# Designing an antibody Fv against a bacterial VOC domain-containing protein

The target is a bacterial VOC domain-containing protein, with the sequence: MTTTARLGAISIDCADPAALAQFYRQVLDLEVLFESEQFVALKGAAVLLTFQRVADHQPPQWPEGGVPKQLHLELAASDLDAEEARILGLGATKAEVQPNPSGWRVLVDPAGHPFCITNMIPEGTY

The starting Fv, with its heavy chain (HC) and light chain (LC) each numbered sequentially, is: VH: QVQLQQSGGGSVKPGGSLKLSCSASGFAVDEFSMSWVRQTPEKRLEWVASMLEEGDTYYPDTVKGRFTISRDTVKNIVYLQMSSLRSEDTAMYYCVRDLLFTAYWGQGTTVTVSS VL: DVLLTQTPLSLPVSLGEQASISCRSSQSLLFVNGFNLLEWYLQKPGQSPKLLIYKAYERASGVPDRFSGSGSGTDFTLKISRVEAEDLGIYYCFQLWDMRATFGGGTKLEIK

Predicted structure:
């Protein structure tokens, strides 16, 4: 029994859960907990990443647009140039606006979600 | 109308090889996870292979290294290549689209391994 | 691997009688969004297995409401409120955790 909640999962809406899960599996080297047509779960280090099929999914826009970004992932990486190149090769795109490219880079996943890779979260912080 | 038409079963001696086929219609075989499940003569169901939409494969330890799931997305066929067959591999083999929530099962094909 | 233990192995019933089948899992199947990753299948004589219940409680398309699932975590039950002749066959519970699917041993439902 615990008196404090823990973060168990982060759920990401998308049109194609299997495809988006495959992208994050390759980016983060994660294993599949289970997969179905409507829903996929990946085993993260301390939290599950889950992907839920949503019909007519409308991705957020960043930095500006009709559907604003409200949440995003921050992926820790020590070599931003190497990781950017690798992740772009896996199907991400790079946002045109980069406010602090020496510290973090804004990328867009195949479903249109903006996320960051950052060198500002040192290994061992948790 | 989803259909899974299976073929390729038969009898082989221990140590032999056999390739099972599962021809799909009504969907593309790379749009869903595809799996093989076998039913032993004792009526136990045992999962033996899966291929995810993106091509990753999974096997239980009992068949790992001996069985290989593959697909041909042009012909829309899923295969199970079986090698080093043993008497305990005797079963009805089913091709299954998805294993969770919306599973659809083929008609089955019999594999008999006997000396 | 997750072991699923079904009881009973054989269940003779009269038509119209209620039937109850138990499935016990060696680990919890309760998932973070509140559903249980347990399914029930029926294999009628001469047919392939067919999905009856998913998420422990949800009837698959076309499954009559006399079938119901209950339980949570490690203990699950399938009930048939009034057995009909078309319900005869072998029932299996099923789970897919860590992409390592396993089935229960089966429960044969047959007429007394």
């Amino acid at each position: 029994m615990t008196t404090t909640a823990r973060l168990g999962a982060i759920s990401i809406d998308c049109a194609d859960p299997a495809a988006l899960a495959q992208f994050y599996r390759q980016v983060l080297d994660l294993e599949v907990l289970f997969e179905s047509e409507q829903f996929v779960a990946l085993k993260g280090a301390a939290v599950l990443l889950t992907f839920q099929r949503v019909a007519d999914h409308q991705p957020p826009q960043w930095p500006e647009g009709g559907v604003p970004k409200q949440l995003h992932l921050e992926l820790a990486a020590s070599d931003l140039d190497a990781e950017e190149a690798r992740i772009l090769g896996l199907g991400a795109t790079k946002a045109e606006v980069q406010p602090n490219p020496s510290g973090w880079r804004v990328l867009v996943d195949p479903a249109g979600h903006p996320f960051c890779i950052t060198n500002m979260i040192p290994e061992g912080t948790y | 109308q989803v259909q899974l038409q299976q073929s390729g079963g038969g009898s082989v001696k221990p140590g032999g090889s056999l390739k099972l086929s599962c021809s799909a219609s009504g969907f593309a075989v790379d749009e869903f996870s595809m799996s093989w499940v076998r039913q032993t003569p004792e009526k136990r169901l045992e999962w033996v292979a899966s291929m995810l939409e993106e091509g990753d494969t999974y096997y239980p330890d009992t068949v790992k290294g001996r069985f290989t799931i593959s697909r041909d997305t042009v012909k829309n066929i899923v295969y199970l290549q079986m090698s080093s067959l043993r008497s305990e591999d005797t079963a009805m083999y089913y091709c299954v689209r998805d294993l969770l929530f919306t599973a659809y099962w083929g008609q089955g094909t019999t594999v008999t391994v006997s000396s | 691997d997750v072991l699923l233990t079904q009881t009973p192995l054989s269940l003779p019933v009269s038509l119209g009688e209620q039937a109850s089948i138990s499935c016990r899992s060696s680990q919890s199947l309760l998932f973070v969004n509140g559903f249980n990753l347990l399914e029930w299948y029926l294999q009628k004589p001469g047919q392939s297995p067919k999905l009856l219940i998913y998420k422990a409680y949800e009837r698959a398309s076309g499954v009559p409401d006399r079938f119901s699932g209950s339980g949570s975590g490690t203990d699950f039950t399938l009930k048939i409120s009034r057995v009909e002749a078309e319900d005869l066959g072998i029932y299996y519970c099923f789970q897919l955790w860590d992409m390592r699917a396993t089935f229960g041993g089966g429960t044969k439902l047959e007429i007394k």

All structures here, and all verdicts on whether binding rises, falls or holds, are computed rather than measured.

## CDR-L1, CDR-H3 and the target's strands

Is HC S33->L + HC Y58->T + LC V32->I predicted to be neutral for binding? HC S33 hydrogen-bonds to target E35, HC Y58 grazes target R25 and V32, and LC V32 rests on target A9 and L48.

Yes, it is about neutral, so the starting design remains the reference, the best so far. Neither new HC residue holds a contact, and LC I32 only brushes target A9. New packing by LC W97 and M99 on target F34 and E35 may offset the losses.

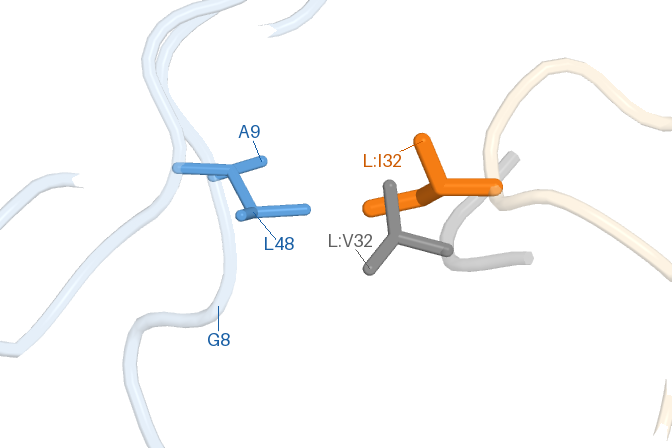
LC V32->I beside target G8, A9 and L48, with the old side chain gray, the new one orange and the target's residues blue. Each close-up shows one of several predicted models, with close polar atoms joined by dashes; a bond that most other predictions lack is treated as absent in the text.

Does HC F101->Y + LC F31->Y + LC F35->Y make the modelled Fv stick better? HC F101 lies on target S36, LC F31 nestles among target F34, F39, A41, L48 and T50, and LC F35 has no lasting contact.

No, predicted binding is worse, and the mutant cannot be placed reliably. Each change adds a hydroxyl, which could be costly to bury in the largely nonpolar patch around LC F31.

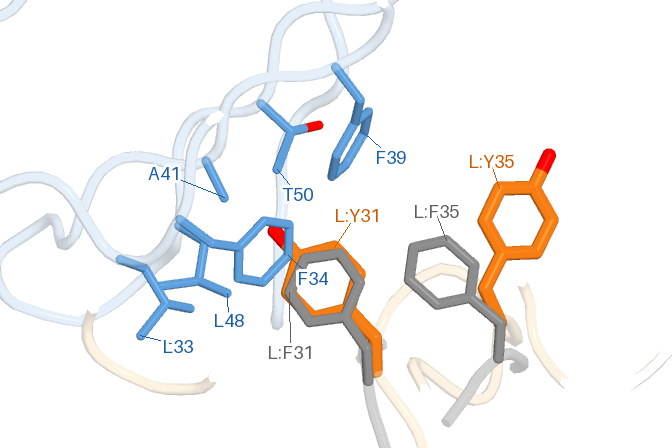
LC F31->Y and LC F35->Y with target L33, F34, F39, A41, L48 and T50.

Is the HC L100->Q + LC V32->T mutant expected to bind better than the reference? HC L100 leans on target F34, and LC V32 on target A9 and L48.

No, it is predicted to be poorer, with no dependable bound structure. Both changes put polar groups against hydrophobic partners, a plausible cause.

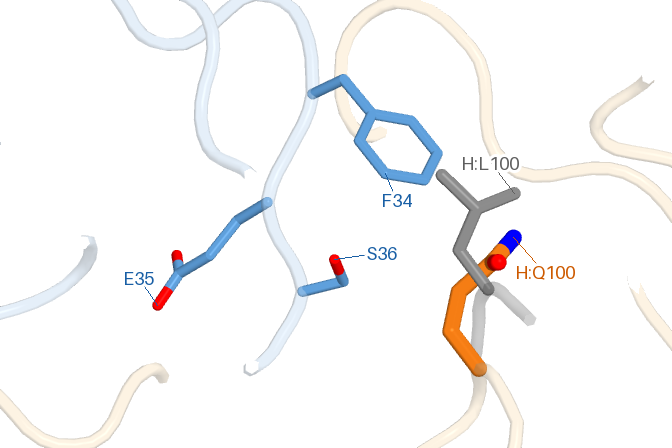
HC L100->Q near target F34, E35 and S36.

Does HC D98->K + LC N33->I leave predicted binding unchanged? The old residues only skim the target, HC D98 at E37 and LC N33 at F39.

No, it comes out detrimental, and the pose is uncertain. Lysine near glutamate and isoleucine near phenylalanine both look reasonable, so the contacts do not explain this result.

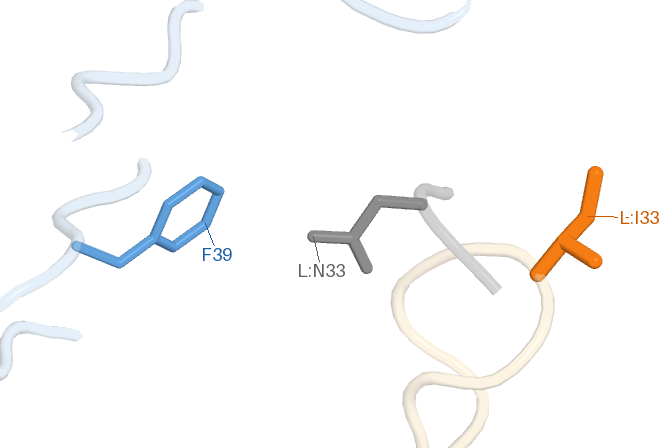
LC N33->I beside target F39, with the mutant laid onto the earlier design's pose.

## Around target F34 and E35

Would HC F32->V + HC S33->D + LC M99->F be expected to tighten binding? HC F32 packs against target E37, and HC S33 hydrogen-bonds to target E35. LC M99 covers target V32 and F34 and bonds backbone to backbone with target L33.

No, modelled binding weakens and no trustworthy pose emerges. Aspartate may repel target E35, and a rigid ring may fit badly where flexible methionine lay.

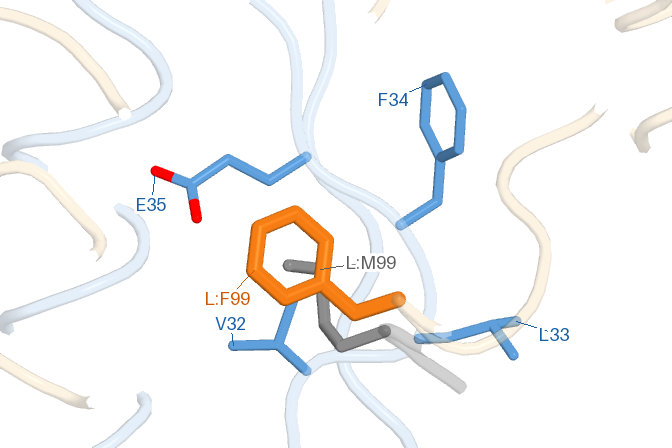
LC M99->F with target V32, L33, F34 and E35.

Does HC F101->P + LC L96->F give a better predicted binder than the reference? HC F101 sits against target S36, while LC L96 lightly touches target L33, F34 and E35.

No, it gives a poorer one, whose placement is unclear. Proline could distort CDR-H3, or the larger LC side chain could crowd CDR-L3.

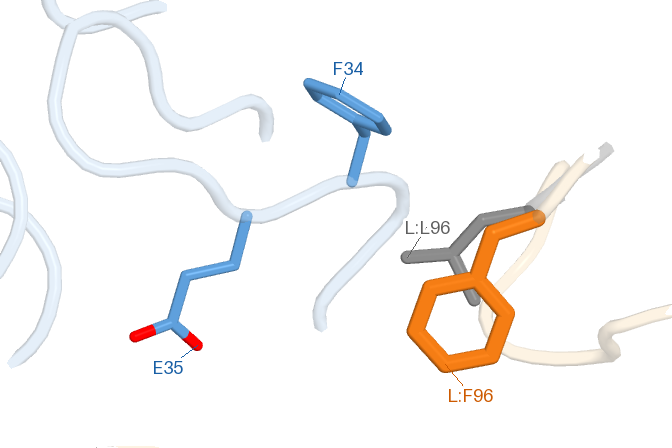
LC L96->F next to target F34 and E35.

Is HC S33->A + LC L96->Q neutral in the prediction? These changes replace the serine bonded to target E35 and the leucine skirting target L33, F34 and E35.

No, it is detrimental, again without a reliable pose. Alanine cannot make the hydrogen bond, but the earlier leucine mutant lost it at no net cost. That casts some suspicion on the polar glutamine.

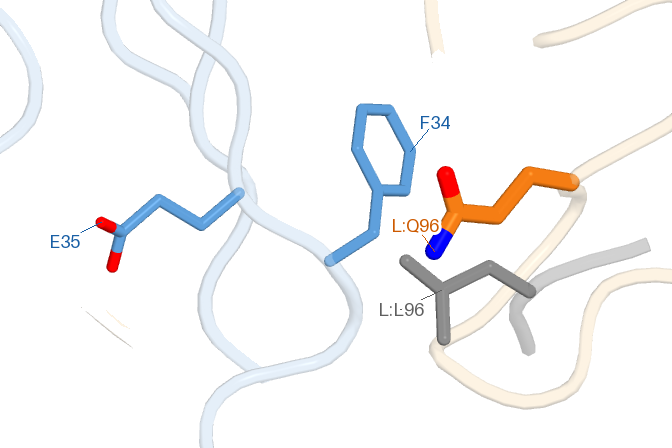
LC L96->Q next to target F34 and E35.

## CDR-H2 and the target's helix

Does HC E53->R + LC L96->I help the Fv hold the target in the model? HC E53 packs on target A18, close to the like charges of target D16 and E35. LC L96 has only its glancing contacts with target L33, F34 and E35.

Yes, predicted binding improves, and this mutant becomes the reference. HC R53 keeps the contact with target A18 and forms a salt bridge with target D16, while LC I96 still brushes target L33 and F34. Turning repulsion into attraction is the likeliest reason, although the changes are not tested separately. The gain comes despite HC D98 now lying close to the similarly charged target E37.

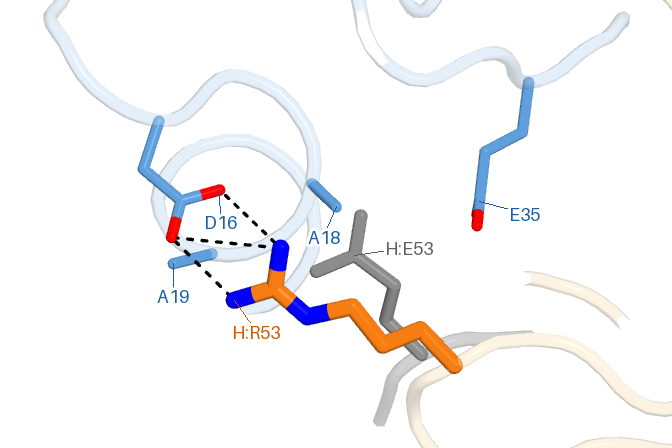
HC E53->R among target D16, A18, A19 and E35.

Is the HC F32->H + HC E54->F version predicted to outperform this reference? HC F32 by now only grazes target E37, and HC E54 rests on target Q22.

Yes, it is the better predicted binder, and both changes are kept. HC H32 remains marginal, whereas HC F54 spreads across target A18, A19 and Q22. Small alanines leave room on a helix face for a flat ring, which probably accounts for the gain.

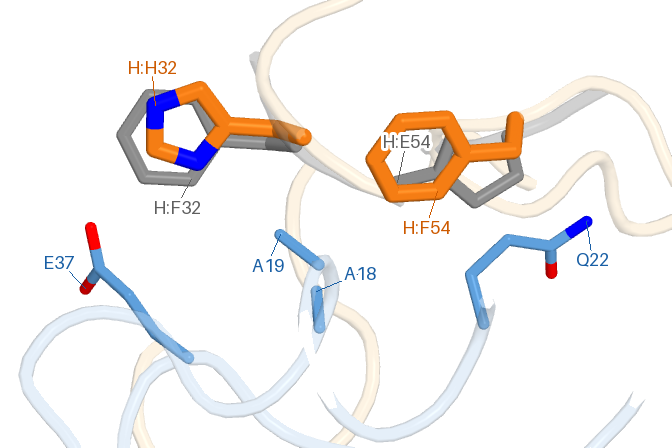
HC E54->F and HC F32->H with target A18, A19, Q22 and E37.

## The light-chain loops and the surface around target L33

Is HC L100->R + LC D98->L neutral as far as computed binding goes? HC L100 packs on target F34 and S36. LC D98 forms a salt bridge with target K43 and a backbone hydrogen bond with target L33.

No, predicted binding is far worse. LC L98 keeps the backbone bond and packs on target L33, but the salt bridge is gone. LC M99 loses both its own backbone bond and its hold on target F34. HC R100 still reaches target F34, so a charge beside that hydrophobic ring may compound the damage.

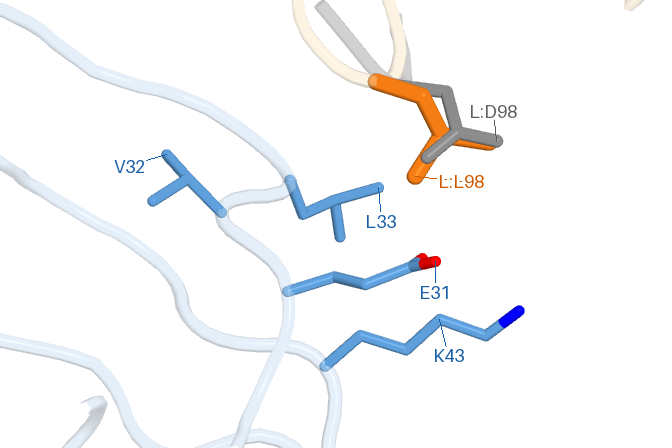
LC D98->L with target E31, V32, L33 and K43.

Does LC F31->Y + LC V32->I strengthen modelled binding? In the reference, LC F31 contacts target L33, F34, F39, A41, L48 and T50, and LC V32 contacts target L48.

No, the prediction is weaker. LC Y31 retains only target F34, F39 and A41, and LC I32 just skims target A9 and T50. LC K55 gains a hydrogen bond to target Q38, but HC L100 leaves target F34. The bulkier pair seems to shift the Fv out of its fit.

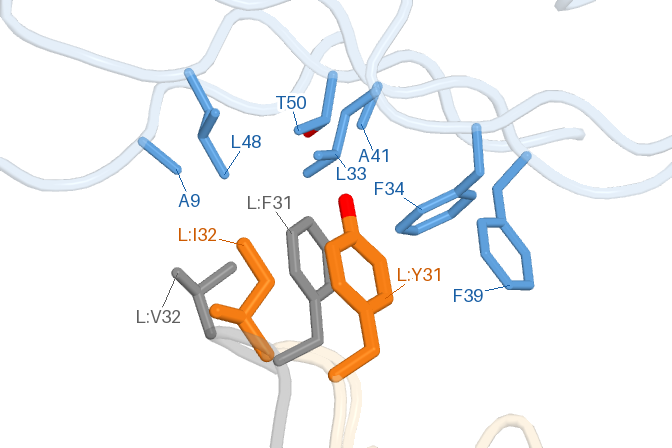
LC F31->Y and LC V32->I against target A9, L33, F34, F39, A41, L48 and T50.

Is HC D56->L + LC F31->V + LC N33->L expected to beat the reference? HC D56 forms a salt bridge with target R25, LC F31 spans the patch from target L33 to T50, and LC N33 grazes target F39.

Yes, it is predicted to bind better and becomes the reference. HC L56 packs on target R25, LC V31 only on target F34, and LC L33 brushes target Q52. The HC S33 hydrogen bond also disappears, so these contacts alone hardly explain a gain. The smaller valine may let its neighbours settle, since LC V32 now packs on target F39 and LC F35 on target F34. HC L52 also gains target V32.

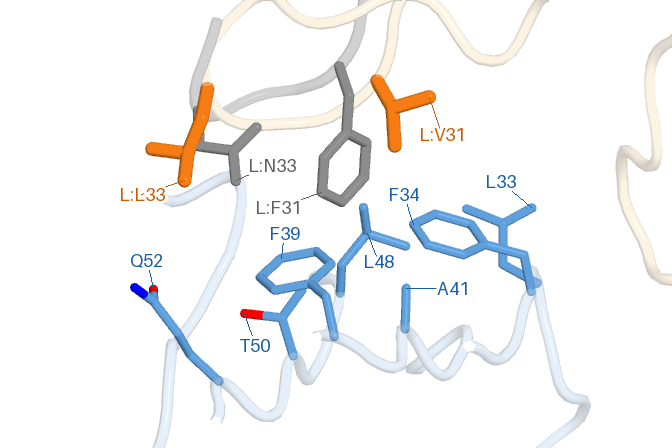
LC F31->V and LC N33->L with target L33, F34, F39, A41, L48, T50 and Q52.

Does LC V31->L + LC W97->V + LC D98->F leave computed binding where it is? LC V31 sits on target F34 and LC W97 on target L33, while LC D98 bonds to target K43 and the backbone of target L33.

No, it lowers predicted binding. LC L31 and V97 hardly reach target L33. LC F98 keeps the backbone bond and packs on target E31, L33 and K43, but cannot form a salt bridge. LC M99 again loses its backbone bond and target F34, suggesting a loosened CDR-L3.

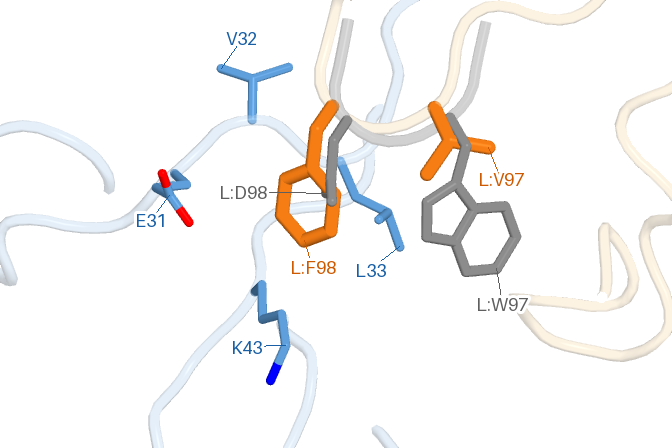
LC D98->F and LC W97->V beside target E31, V32, L33 and K43.

Would HC L56->G + LC L33->I + LC D98->Y improve the predicted grip? HC L56 lies along target R25, LC L33 grazes target Q52, and LC D98 pairs with target K43 and the backbone of target L33.

No, modelled binding declines. HC G56 and LC I33 make no lasting contact, and LC Y98 keeps the backbone bond but trades the salt bridge for packing on target L33. Every mutant lacking this aspartate fares worse, which points to its charge, though each carries other changes too.

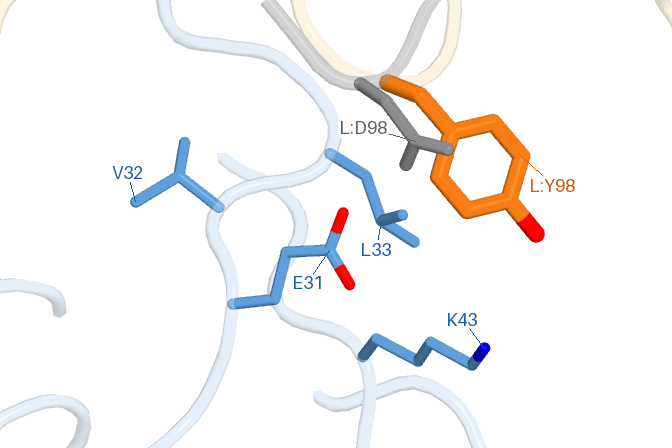
LC D98->Y with target E31, V32, L33 and K43.

Is the HC Y58->W + HC F101->M + LC L37->Y mutant a better predicted binder than the reference? HC Y58 skims target V32, HC F101 packs on target F34 and S36, and LC L37 on target F34.

No, it is predicted to be much poorer. HC W58 and LC Y37 keep their predecessors' contacts, but HC M101 only grazes target Q38, and LC F35 loses target F34 and F39. Removing one ring and adding another probably disrupts the cluster around target F34.

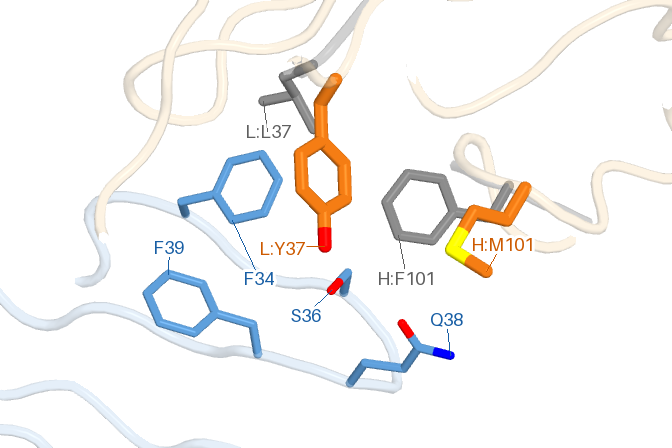
LC L37->Y and HC F101->M with target F34, S36, Q38 and F39, with the old binder laid onto the new pose.

## The interface as a whole

The best design carries HC F32->H + HC E53->R + HC E54->F + HC D56->L + LC F31->V + LC N33->L + LC L96->I. It is predicted to bind far better than the start, with moderate confidence in the modelled interface.

Its sequence is: VH: QVQLQQSGGGSVKPGGSLKLSCSASGFAVDEHSMSWVRQTPEKRLEWVASMLRFGLTYYPDTVKGRFTISRDTVKNIVYLQMSSLRSEDTAMYYCVRDLLFTAYWGQGTTVTVSS VL: DVLLTQTPLSLPVSLGEQASISCRSSQSLLVVLGFNLLEWYLQKPGQSPKLLIYKAYERASGVPDRFSGSGSGTDFTLKISRVEAEDLGIYYCFQIWDMRATFGGGTKLEIK

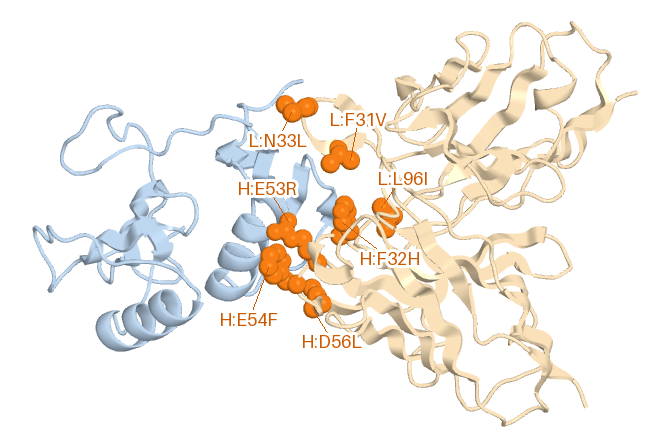
The whole final complex, with the target pale blue, the binder pale orange and the side chains that differ from the start as orange spheres.

What does this target want from a binder? Because changes always come in groups, individual preferences are inferences. The predictions favor a hydrophobic cluster around target F34, built from HC L100 and F101 and LC V31, F35, L37 and M99, with LC V32 and F35 covering target F39. They favor LC W97 on target L33, backbone bonds to that residue from LC D98 and M99, and the negative charge of LC D98 facing target K43.

In CDR-H2, they favor a positive HC R53 for target D16, an aromatic HC F54 over target A18, A19 and Q22, and nonpolar HC L52 and L56 against target V32 and R25.

They weigh against acidic side chains near target D16 and E35, polar or charged replacements for HC L100, tyrosine at LC 31, removing the phenylalanine at HC 101, and trading the salt bridge to target K43 for extra packing.